# Side-chain swaps in a nanobody against SarZ

SarZ is a bacterial helix-turn-helix transcriptional regulator. The modelled binding site is mostly helical, with glutamates and lysines interspersed among aromatic and aliphatic side chains.

Target sequence: MGIELKLFISLNKTVNSFTKKTNKIVTQYDITYSQFAVLEVLYHKGALSLGEVKEKILSSSGTIAIIIKNLEKNDLIVKFQDNKDKRKYILKLTTKGMNLISEVFPKNEEMIINSMNVLNFAEQEYMLNCLKKITGYKR

Starting nanobody: QVQLVESGGGLVQPRGSLRLSCAASGFILSRLYVSWYRQAPGKEREMVSTISRNSKNINYSDSVKGRFTISRDNAKNTVYLHMNSLKPEDTAVYYCNAVSQFWDPWGQGTQVTVSS

The predicted pose of the binder on its target:
Amino acid sequence: MGIELKLFISLNKTVNSFTKKTNKIVTQYDITYSQFAVLEVLYHKGALSLGEVKEKILSSSGTIAIIIKNLEKNDLIVKFQDNKDKRKYILKLTTKGMNLISEVFPKNEEMIINSMNVLNFAEQEYMLNCLKKITGYKR
Amino acid sequence: QVQLVESGGGLVQPRGSLRLSCAASGFILSRLYVSWYRQAPGKEREMVSTISRNSKNINYSDSVKGRFTISRDNAKNTVYLHMNSLKPEDTAVYYCNAVSQFWDPWGQGTQVTVSS
Repeated sequence: MGIELKLFISLNKTVNSFTKKTNKIVTQYDITYSQFAVLEVLYHKGALSLGEVKEKILSSSGTIAIIIKNLEKNDLIVKFQDNKDKRKYILKLTTKGMNLISEVFPKNEEMIINSMNVLNFAEQEYMLNCLKKITGYKR
Repeated sequence: QVQLVESGGGLVQPRGSLRLSCAASGFILSRLYVSWYRQAPGKEREMVSTISRNSKNINYSDSVKGRFTISRDNAKNTVYLHMNSLKPEDTAVYYCNAVSQFWDPWGQGTQVTVSS
């Protein structure tokens, strides 16, 4: 009894540890973790509808409207109506937002890679396959 | 719609060559780590090669080192896998994967068959 619960606790601690490290980076740029997630999605995918951003960044975020509002206030994104569907809003990075995320994203990526390198390649592959089994994620 | 599309697979003789392409639409591939994976029938998907955003960090699995070369063409939003000296054990569906912190899109795969 307990190794399943120890694994669950360890997974949560691992996520919290990465979240703390990401927060240490993003706060240097005066943004939150949630703001970083929105900026990163737009950085990779370009302009997206509000609904698409909501689907991609979090499954449980009830605060997406506040996150978007604050990003607009800080001139990191713009929001405008879709020309073809006036009920849709489109989000896009500003020049300031692009410059910011272009610096933050590589730093956070490097942090993740360095943090994972306490595991060798075989250990990383084994852990990844185990996590896929637990979640049912086939890819 | 965000997609990765693999192409260039086919039937090839042993010791032959193929070039696979992984083209991205709906996003900028040069901003992501890109990997080629392969999966033979009844086997688990395995990493073949990876290329970093700036192409400075390139990795190959031991089974393909010296035979395969990964490269990137940012102007075409495409990553390639140049496959030389092909062997029957290279027969698999080859998948392209791009990875960021928050999502990891996959292509649908391209079949490579090396006949004897």

Residues are numbered sequentially along each chain. All structures are computed, and every outcome comes from comparing predicted interfaces rather than from measurement. Each swap is made on the best design so far, the incumbent, and is carried forward only if favored over it.

## Trial 1: F102L

Can leucine stand in for this CDR3 phenylalanine?

Prediction: F102L is disfavored by the calculation. The ring rests against target Y33, F36, A37 and E40, whereas the leucine variant cannot be placed reliably. Leucine may be too small to cover this partly aromatic patch.

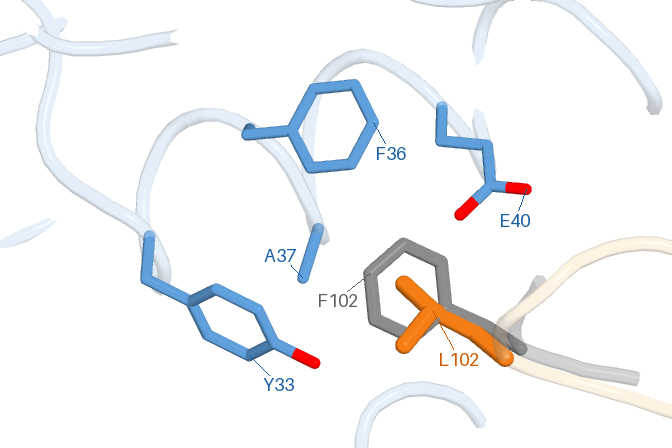
F102L near target Y33, F36, A37 and E40, with the old side chain gray, the new one orange and target residues blue. The close-ups each come from a single predicted structure, whose polar contacts are dashed; the description keeps to bonds found in a majority of the models.

## Trial 2: R31K

What happens when a CDR1 arginine becomes lysine, keeping its charge?

Prediction: The calculation disfavors R31K. Arginine hydrogen-bonds to the backbone of target Y43 and lies against Y43 and M98. With lysine the binding geometry is uncertain, suggesting that positive charge alone is insufficient.

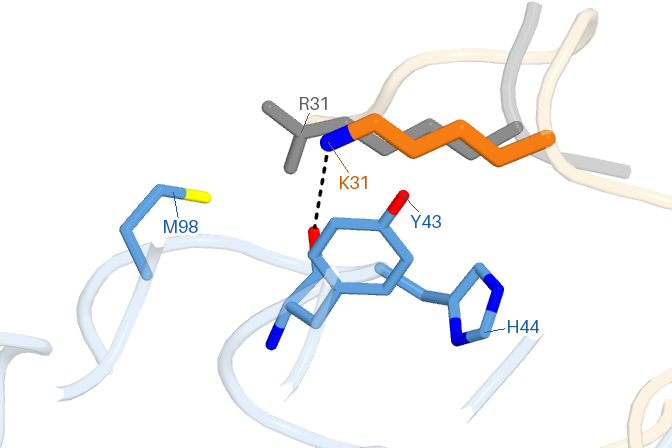
R31K beside target Y43, H44 and M98.

## Trial 3: D104L

How does a nonpolar leucine fare in place of a CDR3 aspartate?

Prediction: D104L is disfavored. Aspartate forms a hydrogen bond with target Y137 that leucine's side chain cannot make. That loss may matter, though the variant yields no dependable structure to check.

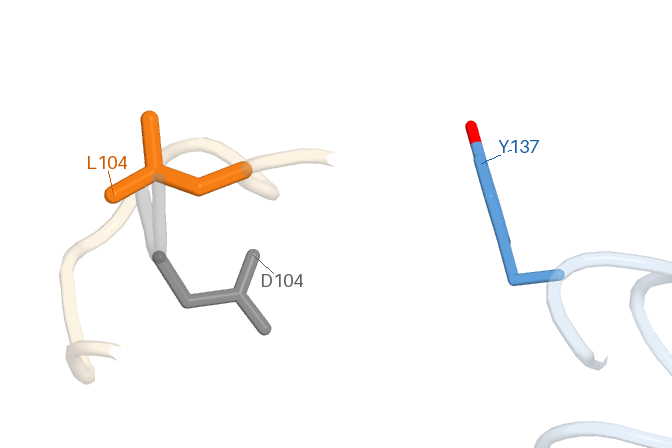
D104L with target Y137.

## Trial 4: S100R

What follows when a small CDR3 serine becomes a long, charged arginine?

Prediction: The swap is disfavored. Serine sits against target H44 and F105, and arginine may crowd that space, although its placement is unresolved.

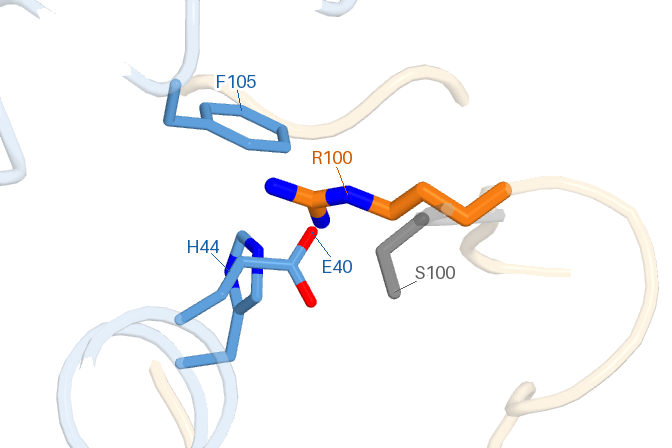
S100R, overlaid on the earlier design's pose, near target E40, H44 and F105.

## Trial 5: R31N

Can a short, neutral amide replace the CDR1 arginine?

Prediction: R31N is disfavored by the calculation. No trustworthy arrangement emerges. Asparagine can donate hydrogen bonds but probably lacks arginine's reach toward the target's Y43 backbone and M98.

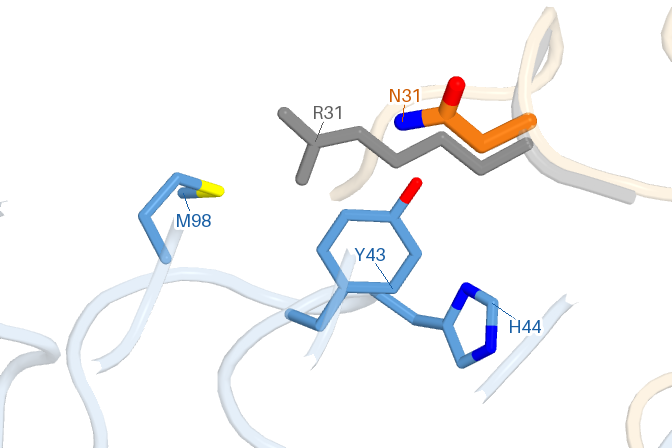
R31N, superimposed on the earlier design's pose, with target Y43, H44 and M98.

## Trial 6: Y33F

What does removing the hydroxyl from the binder's CDR1 tyrosine do?

Prediction: The calculation has no clear preference. Tyrosine leans on target E109 and I113, while phenylalanine only grazes them, and binder S100 loses its packing against target H44. The hydroxyl appears dispensable.

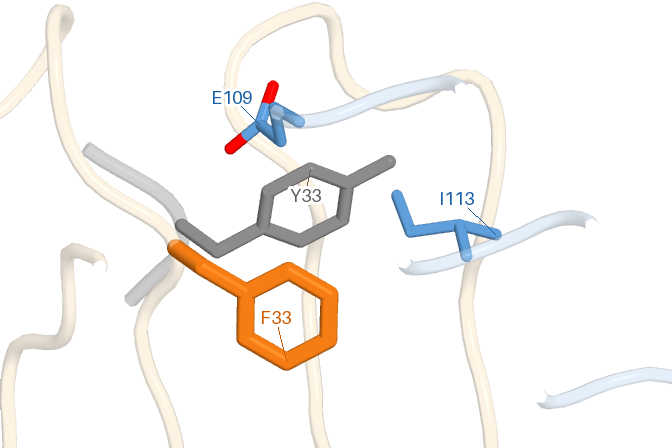
Y33F beside target E109 and I113.

## Trial 7: F102M

How does flexible methionine compare with the CDR3 phenylalanine?

Prediction: F102M is disfavored. The ring's contacts with target Y33, F36, A37 and E40 give way to an uncertain complex. Together with the leucine result, this suggests that a flat aromatic face matters beyond simple hydrophobicity.

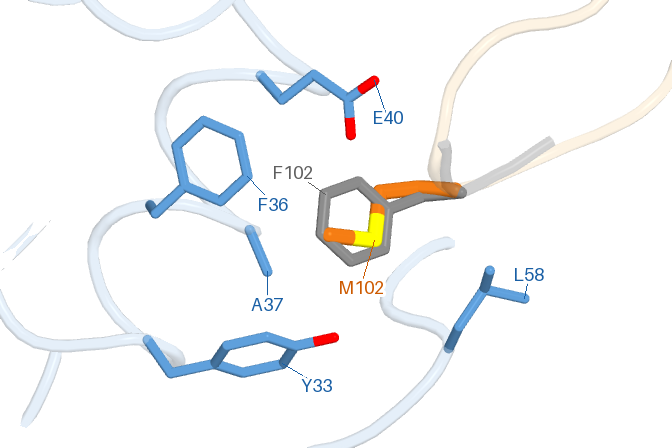
F102M among target Y33, F36, A37, E40 and L58.

## Trial 8: Y33L

What if the CDR1 tyrosine becomes a smaller, aliphatic leucine?

Prediction: The calculation favors Y33L, making it the incumbent. Leucine merely brushes target E109, giving up tyrosine's packing against E109 and I113. Elsewhere, binder R31 gains a hydrogen bond to target Y43 and binder F102 a backbone hydrogen bond to target E40, while binder Q101 loses its packing against target I112. A smaller side chain may let neighboring loops settle differently.

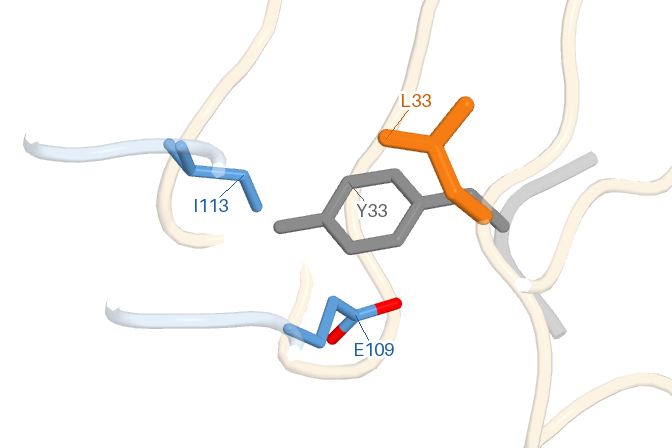
Y33L near target E109 and I113.

## Trial 9: F27Y

What comes of adding a hydroxyl to this CDR1 phenylalanine?

Prediction: F27Y is disfavored. Phenylalanine skims target H44, whereas tyrosine lies against target K45. Binder G26 and R31 gain backbone hydrogen bonds to target K45 and H44 respectively, and R31 meets target M98. However, R31 loses a hydrogen bond to target Y43, and binder S100 loses its bond to target E40 and its packing against F105. These mixed changes do not clearly explain the result.

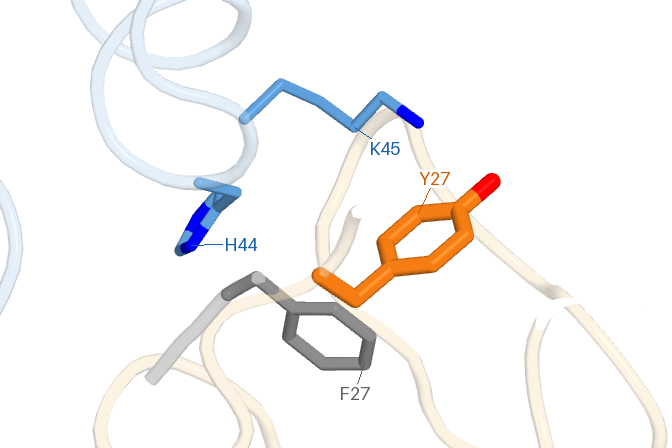
F27Y with target H44 and K45.

## Trial 10: F102Y

Does a hydroxyl on the CDR3 phenylalanine make a difference?

Prediction: F102Y comes out about level, so phenylalanine stays. Tyrosine keeps target A37 and E40 as neighbors but trades Y33 and F36 for V41 and I57, losing the backbone hydrogen bond to E40. Contacts of binder R31 and S100 also shift. The patch seems to accept either ring.

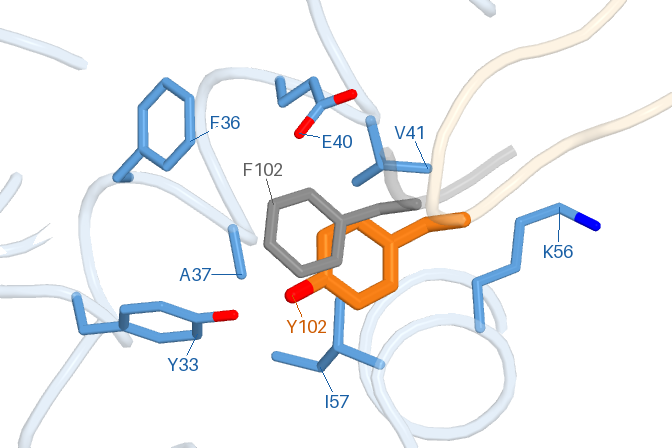
F102Y amid target Y33, F36, A37, E40, V41, K56 and I57.

## Trial 11: Q101F

How does the design respond when a CDR3 glutamine becomes phenylalanine?

Prediction: Q101F is strongly disfavored by the calculation. Glutamine hydrogen-bonds to target Y33 and N108, and through its backbone to E40. The variant has no reliable placement, plausibly because a bulky ring cannot satisfy those polar partners.

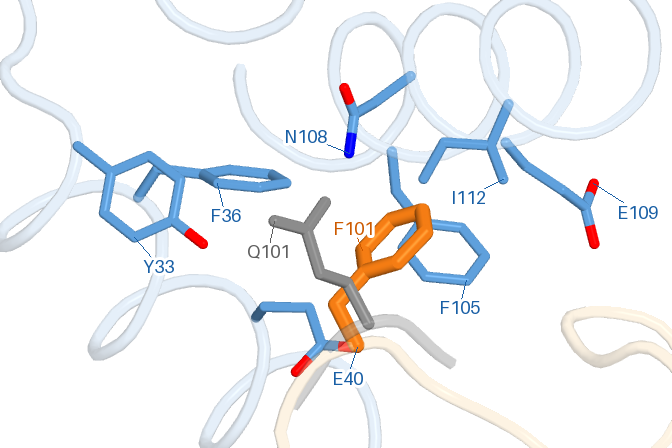
Q101F among target Y33, F36, E40, F105, N108, E109 and I112.

## Trial 12: R31Y

Can tyrosine take over from the CDR1 arginine?

Prediction: The calculation disfavors R31Y by a wide margin. Arginine lies along target Y43 and hydrogen-bonds to it, backbone included, while the tyrosine complex is poorly defined. A rigid, neutral ring probably cannot reproduce that geometry.

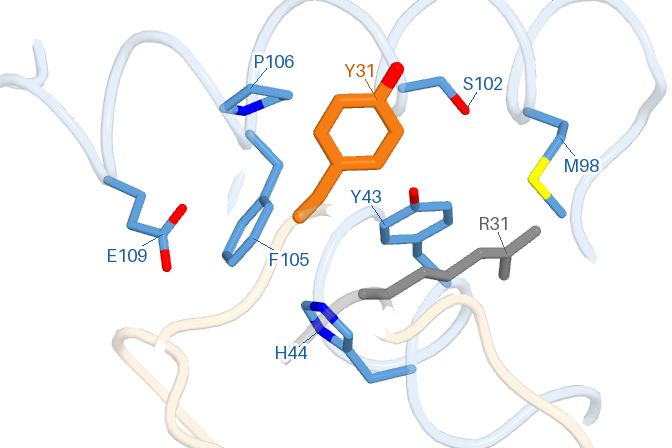
R31Y with target Y43, H44, M98, F105 and nearby residues.

## Trial 13: R53S

What happens when a CDR2 arginine shrinks to serine?

Prediction: R53S is favored, and Y33L+R53S becomes the incumbent. Arginine forms a salt bridge with target E109 and rests against F105, P106 and E109. Serine instead hydrogen-bonds to E109 through both side chain and backbone. Binder N57 now meets target I113, and binder R31 gains target H44 and M98 contacts while losing a bond to Y43. Binder S100 loses its bond to target E40 and its packing against F105. A closer approach by CDR2 may outweigh the lost salt bridge.

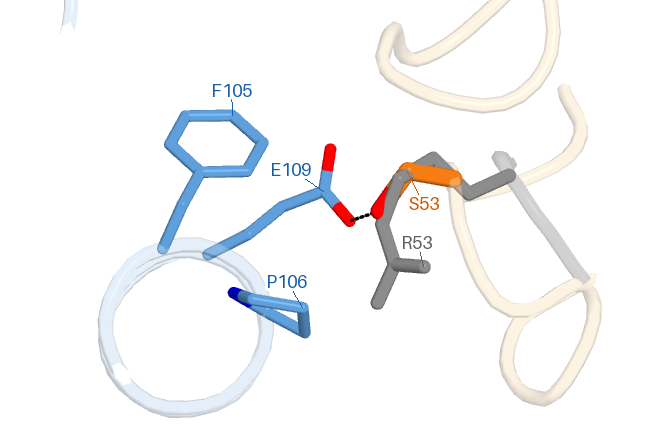
R53S beside target F105, P106 and E109.

## Trial 14: S100A

Does the CDR3 serine need its hydroxyl?

Prediction: S100A is neither favored nor disfavored, so serine remains. Alanine loses the hydrogen bond to target H44 but still nestles against it. Given the arginine result, small size seems more important than this bond.

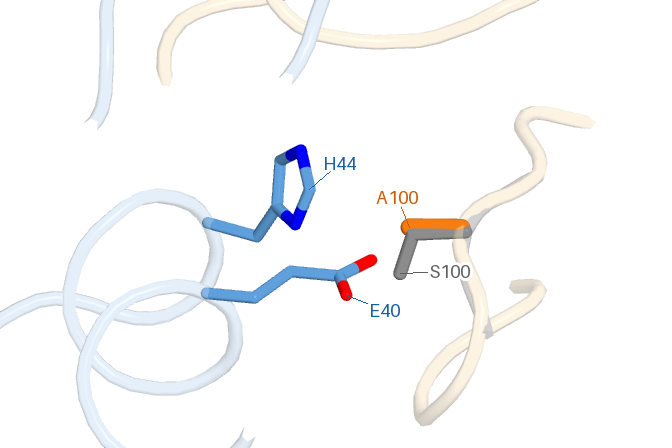
S100A near target E40 and H44.

## Trial 15: N54T

How does branched threonine fare in place of a CDR2 asparagine?

Prediction: The calculation favors N54T, and it is kept. Asparagine makes only glancing contact with target E109 and E110, as threonine does with P106 and E109. The contacts do not explain the gain, though threonine might influence loop shape.

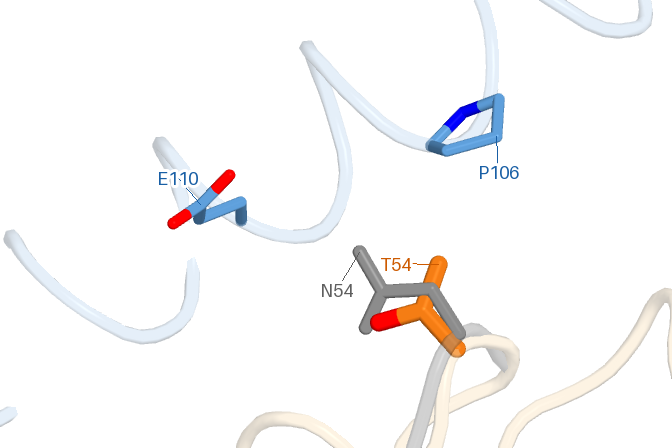
N54T with target P106 and E110.

## The final design: Y33L+R53S+N54T

The best design overall is strongly favored over the start, and its interface is predicted with confidence.

Final sequence: QVQLVESGGGLVQPRGSLRLSCAASGFILSRLLVSWYRQAPGKEREMVSTISSTSKNINYSDSVKGRFTISRDNAKNTVYLHMNSLKPEDTAVYYCNAVSQFWDPWGQGTQVTVSS

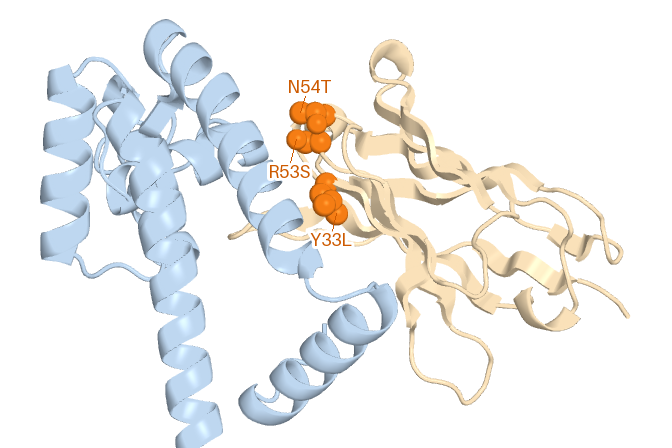
The final complex, with the target pale blue, the binder pale orange and the Y33L+R53S+N54T side chains as orange spheres.

## What SarZ wants from a binder

In the predictions, CDR3 and CDR1 carry the core of the interface. Binder F102 ends up against target A37, E40, V41, K56 and I57, binder Q101 bonds through its backbone to target E40, and binder R31 engages target Y43, H44 and M98. Binder L32 and W103 also meet target H44, and binder M47, N59 and S61 cover target F121, although these positions are untested.

The predictions favor an aromatic ring at binder position 102, glutamine at 101, a small residue at 100, arginine at 31, aspartate at 104 and phenylalanine at 27. Near target E109 they favor compact side chains: leucine at 33, serine at 53 and threonine at 54. They argue against replacing R31, even with lysine, removing the ring at 102, putting a long charged residue at 100, or trading the polar groups at 101 and 104 for hydrophobic ones.